# Antibody Fv design against a DUF3572 family protein from Phaeovulum

An aspartate near the start of the target's first helix marks this site, heading an acidic stretch flanked by loops and nonpolar side chains. The target is a DUF3572 family protein from Phaeovulum, possibly a single domain of it. Nothing here is measured: structures and binding effects alike come from prediction.

Target sequence: MRIGQDTAEDLAASATIWLAGDPEIAGGFLSATGLAPEDLAQVAGDRGFLLAVLDYLLQRDDWVLAFARDQGIDPALPMLARQVLAGRAGMNWT

Starting Fv: VH: EVQLQESGPSLVKPSQTLSLTCSVTGDSITDGRWNWIRKFPGNKLEYMGYIYYEDYTYYNPSLESRISITRDTSKNQYYLQLNSVTTEDTATYFCARTVLAKNSLYWGQGTTLTVSS VL: QAVVTQESALTTSPGETVTLTCRSSTGAVTLFPGLNWVQEKPDHLFTGLIGGISNRFPGVPARFSGSLIGDKAALTITGAQTEDEAIYFCALWTPKLRVFGGGTKLTVL

The predicted pose of the binder on its target:
């Protein structure tokens, strides 16, 4: 299964919005990454940020399932999006 | 350059089904999110829903019982169907492309549809 | 159930700085990076301005900036121009909410 670049980036941006809607999950992300709360307002365009969001989401199967339900998508899609965003850098990851 | 153009009837009778087409040029509808938005008389906007990769859809809960969004990737078109319309569905209908990660929002020109006896 | 509230109208003058605000009834917008600002000019001409809180869309003039002010999102036009006379909508794009504000009519005299 292959997804396009824009689809992958849009999914990651949606994941950012999803985690920002839950203060506990957002707080954990900020703690894990060292980011300030205002950095969540900088959602679009930053590939490194979007990749970090997907990596964080993918640590918990229950989060992936909840996000996929909210989006109405296949739970496998966040991992595919992560792989697309990793791109050329992702060659070192797989 | 992505361009979106709405087409369909300008008049529909109450209780009938509204059907609109968005024709897309300059990019493939297989990538990104493809939306329907309407603007009522009185300048209120309502987000209706989107179609996404592998025909995943999201619908505004207020419309969920009546709305269907589909696509034909071979024609690079996506469609809005709204069942059981009333005069309250009279609006200008827009197709729109959003890609949140690219901060991109492309609107069609809009097509006005009147629901009247 | 969510209501997005904007000023109904604002008046400014060329060269002035004006700020439009957007508030959600379901809570502070500080946790909703899916906020967008769009401009509507005559004949249904819609142009996206800001995605997230502060990210300008490509081609949008630098005089448009987005920010947070308390529990509200803000669109600031620094050095307003006569062509900025328009209706400005904020839109909340979250997994659970897809709503527009009522729009702010900006008059530039």
């Amino acid at each position: 299964m292959r997804i396009g670049q824009d689809t992958a980036e849009d999914l990651a941006a949606s994941a950012t919005i999803w985690l920002a809607g839950d203060p506990e999950i957002a707080g954990g992300f900020l703690s894990a990454t060292g980011l300030a709360p205002e950095d969540l307002a900088q959602v679009a365009g930053d590939r490194g940020f979007l990749l970090a969001v997907l990596d964080y989401l993918l640590q918990r199967d229950d989060w992936v399932l909840a996000f996929a339900r909210d989006q109405g998508i296949d739970p496998a899609l966040p991992m595919l999006a992560r792989q697309v965003l990793a791109g050329r850098a992702g060659m070192n990851w797989t | 350059e992505v361009q979106l153009q709405e087409s369909g009837p300008s008049l529909v009778k109450p209780s009938q089904t509204l059907s609109l087409t968005c024709s897309v040029t300059g990019d493939s509808i297989t990538d990104g999110r493809w939306n329907w938005i309407r603007k009522f008389p009185g300048n209120k906007l309502e987000y209706m829903g989107y179609i996404y990769y592998e025909d995943y859809t999201y619908y505004n809960p207020s419309l969920e019982s009546r709305i269907s969004i589909t696509r034909d990737t071979s024609k690079n078109q996506y469609y809005l169907q709204l069942n059981s319309v009333t005069t309250e569905d009279t609006a200008t209908y827009f197709c729109a492309r959003t890609v949140l990660a690219k901060n991109s929002l492309y609107w069609g020109q809009g097509t006005t549809l009147t629901v009247s006896s | 159930q969510a209501v997005v509230t904007q000023e109904s109208a604002l008046t400014t003058s060329p060269g002035e700085t004006v700020t439009l605000t957007c508030r959600s009834s379901t809570g502070a917008v500080t946790l909703f990076p899916g906020l967008n600002w769009v401009q509507e000019k005559p004949d249904h001409l819609f142009t996206g301005l800001i995605g997230g809180i502060s990210n300008r869309f490509p081609g949008v003039p630098a005089r448009f900036s987005g920010s947070l002010i308390g529990d509200k999102a803000a669109l600031t036009i620094t050095g307003a121009q006569t062509e900025d006379e328009a209706i400005y909508f904020c839109a909340l794009w979250t997994p659970k909410l897809r709503v527009f504000g009522g729009g702010t009519k900006l008059t530039v005299l």

Numbering is sequential along each chain, not by an antibody scheme. Binder residues are marked heavy-chain or light-chain; other residues are the target's. The aspartate is Asp6, and heavy-chain Arg97 and Lys102 begin paired with it. Each mutant is made from, and compared with, the running best, initially the starting Fv.

1. Under the heavy-chain p.Arg33Lys/p.Tyr56Phe mutant, interaction with the target is predicted to be strongly disfavoured. Heavy-chain Arg33 (CDR-H1) had a salt bridge to Asp10 and a hydrogen bond to Ser14, while heavy-chain Tyr56 (CDR-H2) bonded to the Asp74 backbone. The mutant cannot be placed reliably. Both replacements reduce hydrogen-bonding capacity, so either could be responsible.

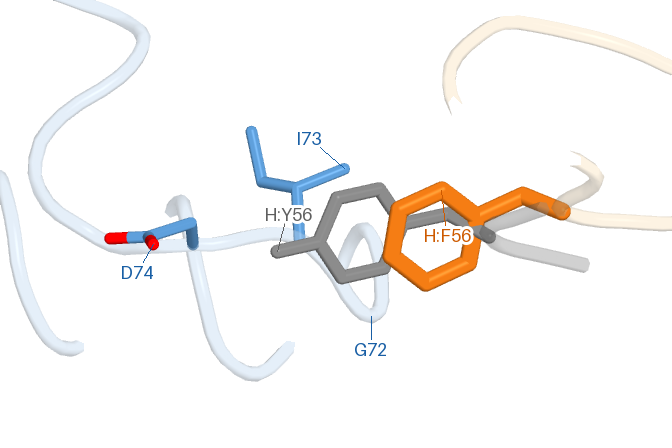
Heavy-chain p.Tyr56Phe beside Gly72, Ile73 and Asp74, with the old side chain gray, the new one orange and target residues blue. Here and below, any dashes link polar atoms that lie close in one sampled model; some don't hold up in repeat predictions, and the text doesn't count them.

2. Heavy-chain p.Tyr52Phe with light-chain p.Arg98Phe is worth a look, because it is predicted to improve binding. Heavy-chain residue 52 (CDR-H2) gives up a hydrogen bond to the Thr7 backbone but now lies against Leu11 and Ile73 as well as Thr7, surroundings that plausibly suit a nonpolar ring. Light-chain residue 98 (CDR-L3) makes no lasting contact either way, though an indirect effect is possible. Both replacements enter the running best.

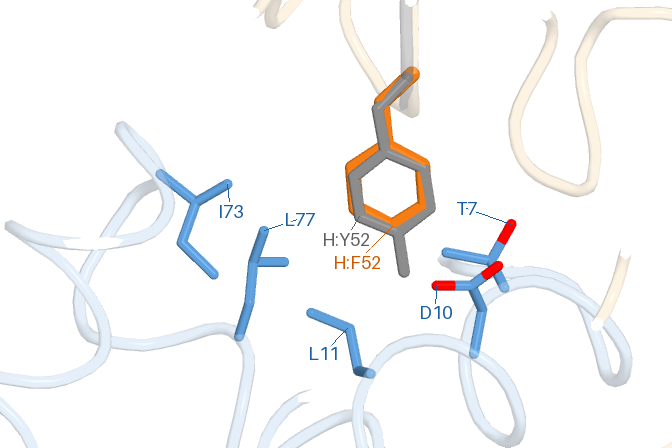
Heavy-chain p.Tyr52Phe with Thr7, Asp10, Leu11, Ile73 and Leu77.

3. Binding is computed for light-chain p.Lys96Arg, which helps. In CDR-L3, lysine simply rested against Asp70; arginine lies along Gln71 and hydrogen-bonds to the backbone of both. Its broad guanidinium group probably suits the carbonyls exposed at this helix end. The replacement is kept.

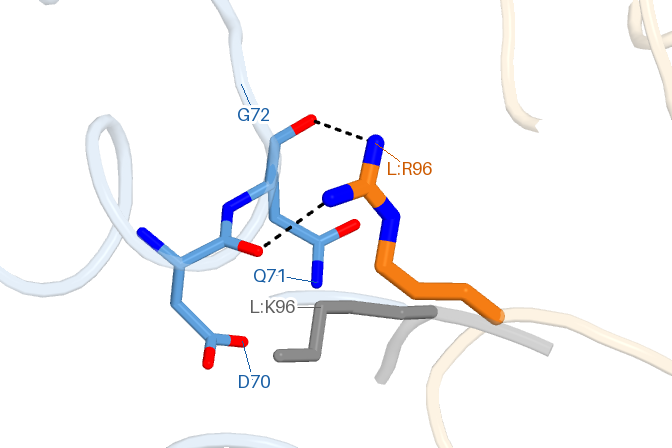
Light-chain p.Lys96Arg with Asp70, Gln71 and Gly72.

4. Should heavy-chain p.Tyr53Phe be adopted, the target is expected to be held about equally tightly. Either CDR-H2 ring sits among Met1, Ile3, Thr7 and Leu77, and phenylalanine also touches Arg2. The hydroxyl seems dispensable in this largely nonpolar spot. The running best is unchanged.

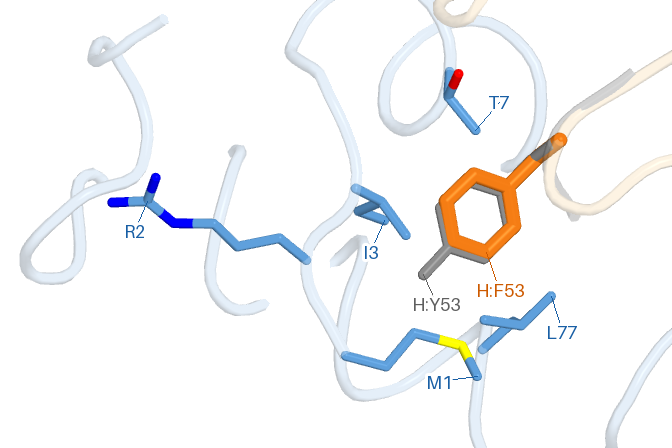
Heavy-chain p.Tyr53Phe with Met1, Arg2, Ile3, Thr7 and Leu77.

5. Provided heavy-chain p.Asp27Glu and light-chain p.Arg96Tyr are present, the binder's predicted hold will loosen. The first leaves a negative CDR-H1 charge near Asp6. The second bonds to Asp70 but surrenders arginine's backbone bonds and its contact with Gln71, which is the likelier cost. Neither is kept.

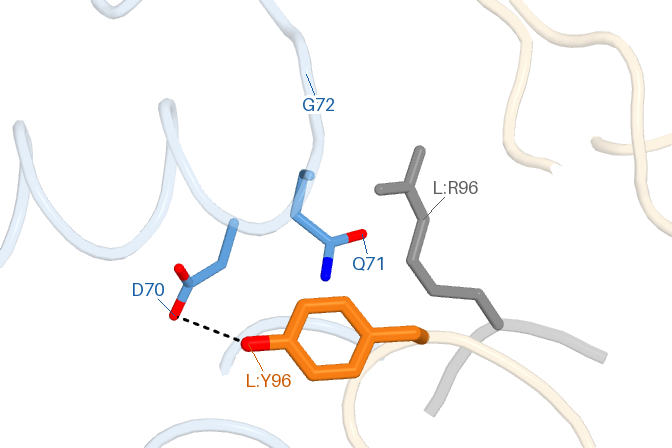
Light-chain p.Arg96Tyr with Asp70, Gln71 and Gly72.

6. Under heavy-chain p.Asp31Leu/p.Phe52Ile, modelled interaction is strongly disfavoured, and no trustworthy complex emerges. Despite the like charge nearby, heavy-chain Asp31 (CDR-H1) had hydrogen-bonded to the Asp6 and Thr7 backbone and to Thr7 itself, apparently capping the start of the helix. Leucine cannot do that, and isoleucine removes the ring beside Leu11.

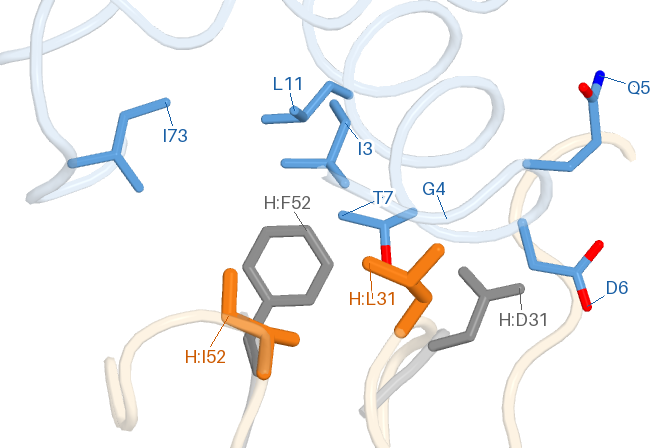
Heavy-chain p.Asp31Leu/p.Phe52Ile laid onto the earlier design's pose, near Gly4, Asp6, Thr7 and Leu11.

7. Heavy-chain p.Ala101Pro with light-chain p.Leu31Gln merits a look, because it severely impairs predicted binding. Heavy-chain Ala101 (CDR-H3) rested against Glu9, and light-chain Leu31 (CDR-L1) only grazed Ala41. The mutant's position is too uncertain to read contacts from. Proline may distort CDR-H3, but glutamine's share is unknown.

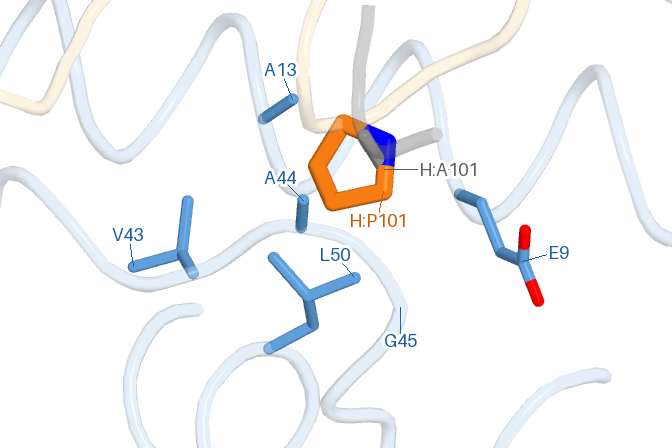
Heavy-chain p.Ala101Pro laid onto the earlier design's pose, near Glu9, Ala13, Ala44 and Gly45.

8. Binding is modelled for heavy-chain p.Arg33Leu/p.Lys102Asn, which hurts it badly and leaves no dependable pose. Heavy-chain Arg33 had paired with Asp10, and heavy-chain Lys102 (CDR-H3) with Asp6 and Glu9. Neutral side chains cannot form these salt bridges, probably leaving the acidic helix short of partners.

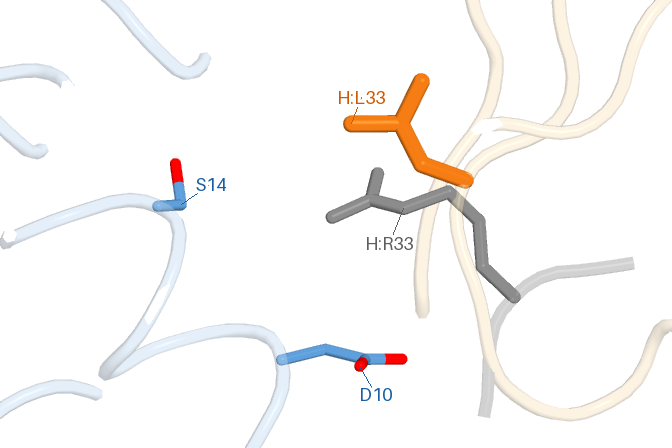
Heavy-chain p.Arg33Leu with Asp10 and Ser14.

9. Should heavy-chain p.Ala101Asp and light-chain p.Arg96Lys be adopted, the target is predicted to be held more weakly. The aspartate loses alanine's contact with Glu9, perhaps through repulsion, and just brushes Gly45. The lysine forms a salt bridge with Asp70 but gives up the backbone bonds that came with arginine in mutant 3. Both are dropped.

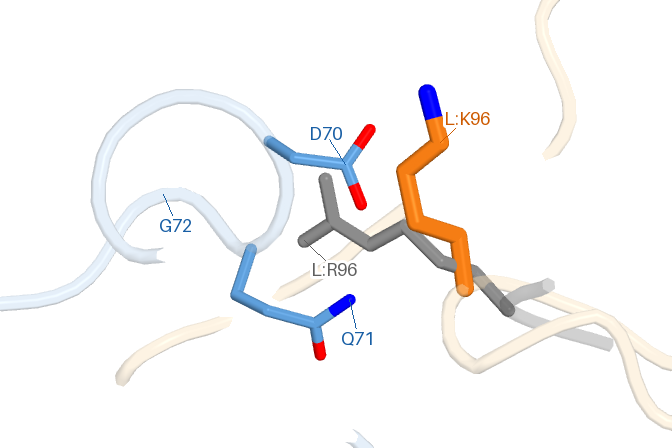
Light-chain p.Arg96Lys with Asp70, Gln71 and Gly72.

10. Provided heavy-chain p.Gly32Leu/p.Phe52Pro is present, the computed hold will loosen drastically. Heavy-chain Gly32 (CDR-H1) had bonded to Thr7 through its backbone, and heavy-chain Phe52 covered Thr7, Asp10 and Leu11. No convincing complex remains. Leucine may crowd this close approach, while proline removes the aromatic ring and restricts the backbone.

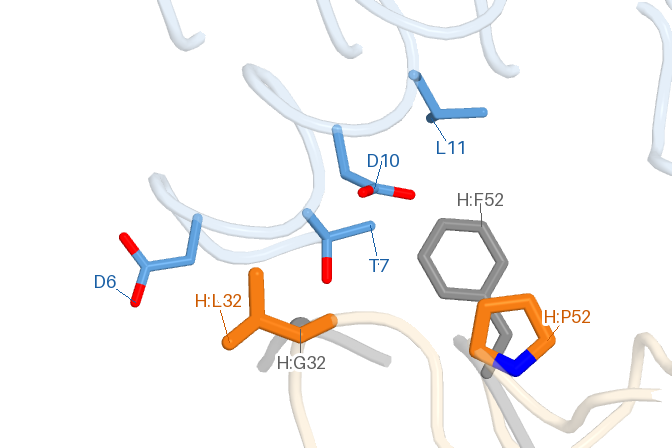
Heavy-chain p.Gly32Leu/p.Phe52Pro with Asp6, Thr7, Asp10 and Leu11.

11. Under heavy-chain p.Val99Tyr with light-chain p.Pro33Ile, interaction is predicted to be favoured. Heavy-chain residue 99 (CDR-H3) lies against Asp6 before and after. In CDR-L1, proline touched Ile17, whereas isoleucine also reaches Thr16, Leu40 and Ala41. Better filling of this nonpolar patch is a plausible cause, though neither replacement is tried alone. Both join the running best.

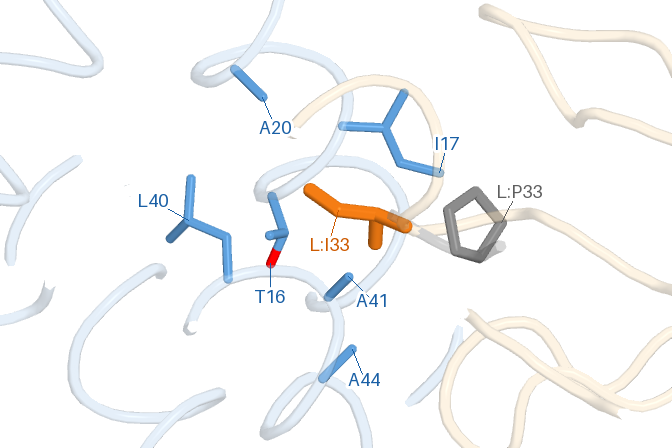
Light-chain p.Pro33Ile with Thr16, Ile17, Ala20, Leu40, Ala41 and Ala44.

12. Light-chain p.Phe32Ser is worth a look, because it hardly moves predicted binding. The CDR-L1 phenylalanine only skimmed Ala41; serine sits against it and bonds to its backbone. Meanwhile light-chain Trp93 loses contact with Ile17, so gain and loss may cancel. Phenylalanine stays.

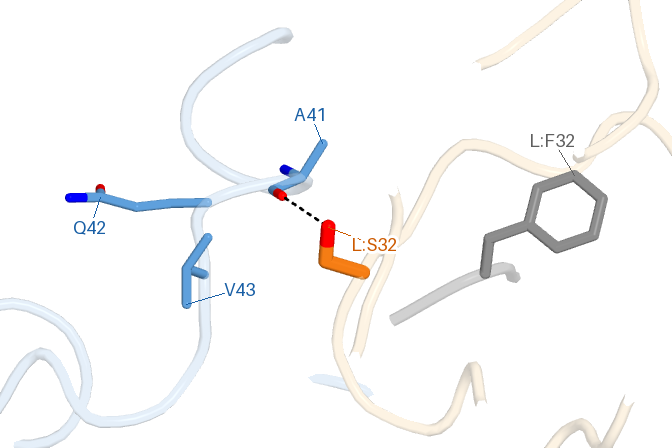
Light-chain p.Phe32Ser with Ala41, Gln42 and Val43, the old binder laid onto the new pose.

13. Binding is computed for heavy-chain p.Phe52Tyr with light-chain p.Thr30Leu, which hurts. The restored tyrosine bonds to Asp10 and the Thr7 backbone but leaves Leu11. In CDR-L1, leucine reaches Ile17, where threonine had only brushed Ala20. The new contacts do not explain the decline, although the direction agrees with mutant 2. Neither is kept.

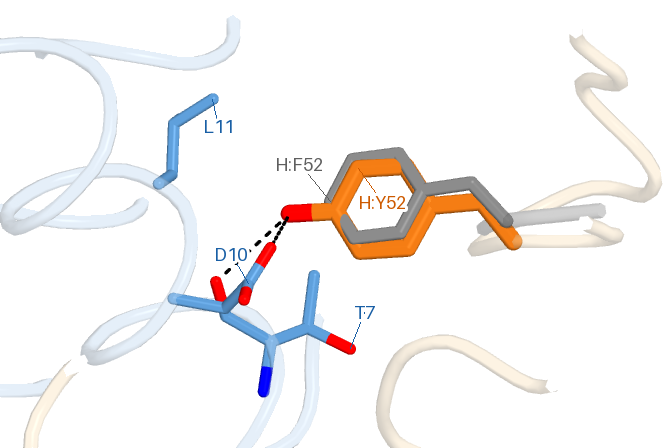
Heavy-chain p.Phe52Tyr with Thr7, Asp10 and Leu11.

14. Should heavy-chain p.Gly32Lys/p.Ala101Leu be adopted, a weaker hold is expected. Lysine trades glycine's backbone bond to Thr7 for a salt bridge with Asp6, and neighbouring heavy-chain Asp31 loses its bond to the Asp6 backbone. Leucine still touches Glu9 but loses alanine's backbone bond with Gly45. Both positions may need small residues to let the main chain approach. The running best stands.

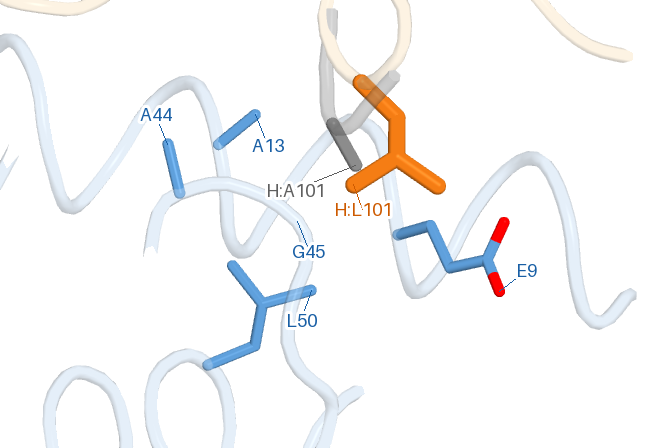
Heavy-chain p.Ala101Leu with Glu9, Ala13, Ala44, Gly45 and Leu50.

15. Provided heavy-chain p.Asp31Ser/p.Phe52Tyr is present, the modelled hold will loosen. Serine removes the like charge beside Asp6 but also aspartate's hydrogen bonds, barely reaching Asp6 and Thr7. Tyrosine keeps Leu11 this time and adds Ile73 and a bond to Asp10. The lost helix cap may matter most, but tyrosine could contribute. Both are discarded.

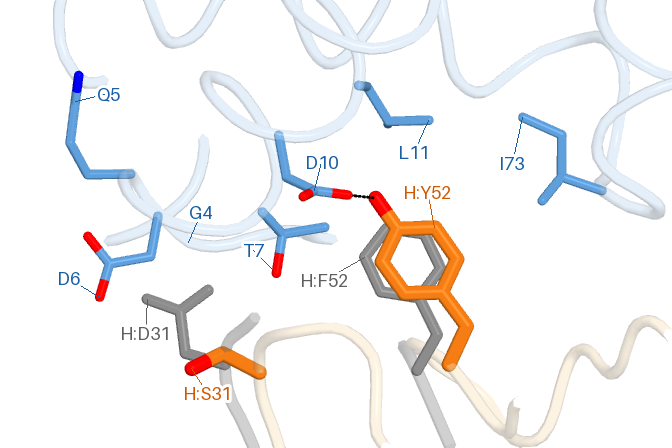
Heavy-chain p.Asp31Ser/p.Phe52Tyr with Gly4, Asp6, Thr7, Asp10, Leu11 and Ile73.

16. Under heavy-chain p.Thr98His with light-chain p.Ser54Asp, predicted interaction is essentially unaffected. Heavy-chain residue 98 (CDR-H3) scarcely meets Asp10 in either form. Light-chain residue 54 (CDR-L2) loses its hydrogen bond to Gln42 at no evident cost, suggesting both positions are peripheral. Neither is carried forward.

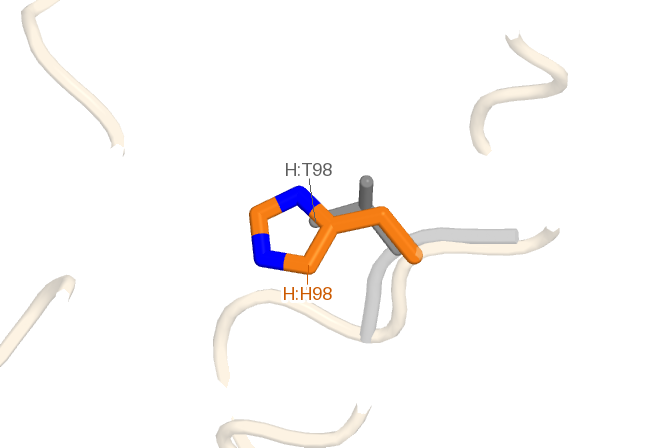
Heavy-chain p.Thr98His, with no target residue close enough to be drawn.

17. Heavy-chain p.Tyr53Phe with light-chain p.Pro95Asn merits a look, because it improves predicted binding. Phenylalanine keeps the ring's neighbours but loses a bond to the Arg2 backbone. In CDR-L3, proline hardly met Asp70 and Gln71, whereas asparagine bonds to the Asp70 backbone and, through side chain and main chain, to Gln71. Since the phenylalanine was neutral in mutant 4, on an earlier background, asparagine is the likelier source of the gain. Both enter the running best.

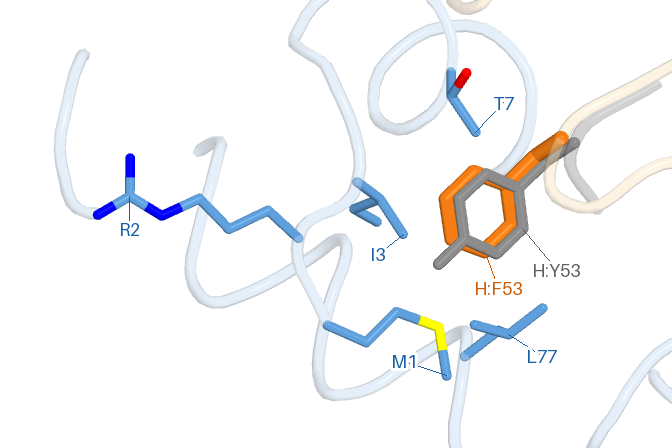
Heavy-chain p.Tyr53Phe with Met1, Arg2, Ile3, Thr7 and Leu77.

18. Binding is modelled for heavy-chain p.Tyr50Lys, which hurts. The CDR-H2 tyrosine only grazed Gln71, and lysine has no lasting contact. However, heavy-chain Arg33 loses its salt bridge to Asp10, and heavy-chain Phe52 slips off Thr7 and Asp10. Tyrosine probably supports these residues from within the binder, and it is retained.

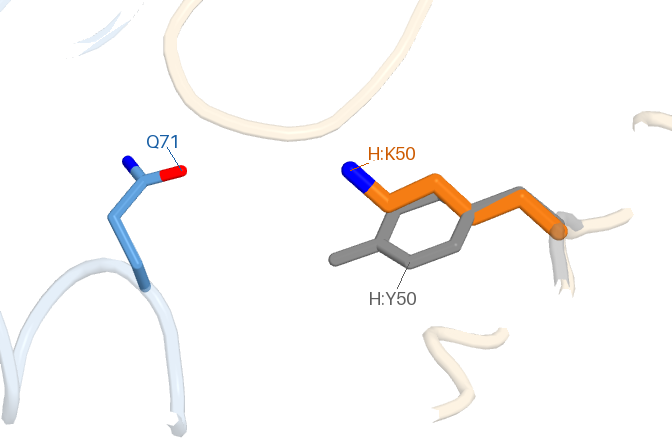
Heavy-chain p.Tyr50Lys with Gln71.

The overall best is mutant 17, with a confidently modelled interface and far better predicted binding than the starting Fv. It carries heavy-chain p.Tyr52Phe/p.Tyr53Phe/p.Val99Tyr and light-chain p.Pro33Ile/p.Pro95Asn/p.Lys96Arg/p.Arg98Phe.

Final Fv: VH: EVQLQESGPSLVKPSQTLSLTCSVTGDSITDGRWNWIRKFPGNKLEYMGYIFFEDYTYYNPSLESRISITRDTSKNQYYLQLNSVTTEDTATYFCARTYLAKNSLYWGQGTTLTVSS VL: QAVVTQESALTTSPGETVTLTCRSSTGAVTLFIGLNWVQEKPDHLFTGLIGGISNRFPGVPARFSGSLIGDKAALTITGAQTEDEAIYFCALWTNRLFVFGGGTKLTVL

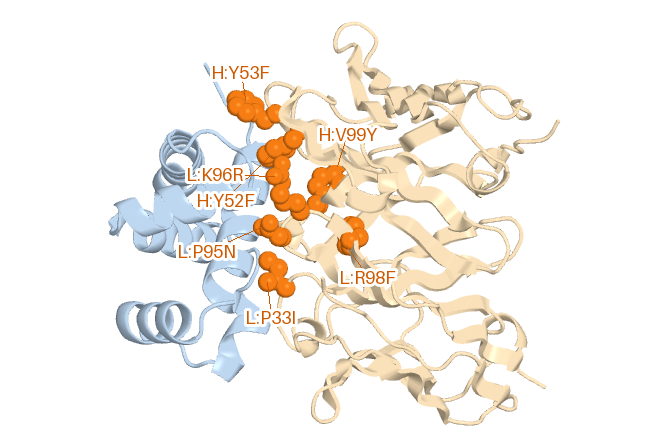
The whole final complex, with the target pale blue, the binder pale orange and side chains that differ from the start as orange spheres.

Although most replacements come in pairs, the predictions suggest what this target wants. Along the acidic helix they favour heavy-chain Asp31 as a cap, with heavy-chain Arg97, Lys102 and Arg33 facing Asp6, Glu9 and Asp10 respectively. They favour aromatic rings at heavy-chain 52, 53 and 56, against Leu11, Ile3 and Ile73, with phenylalanine apparently preferred at 52. Nonpolar light-chain Ile33 suits Thr16 and Ile17, while hydrogen-bond donors, light-chain Asn95 and Arg96, suit the helix end at Asp70 and Gln71.

The predictions argue against enlarging heavy-chain Gly32 or Ala101, replacing heavy-chain Asp31 or Arg33, and putting lysine at heavy-chain 50. They also discourage trading backbone hydrogen bonds for a salt bridge, even on this acidic surface.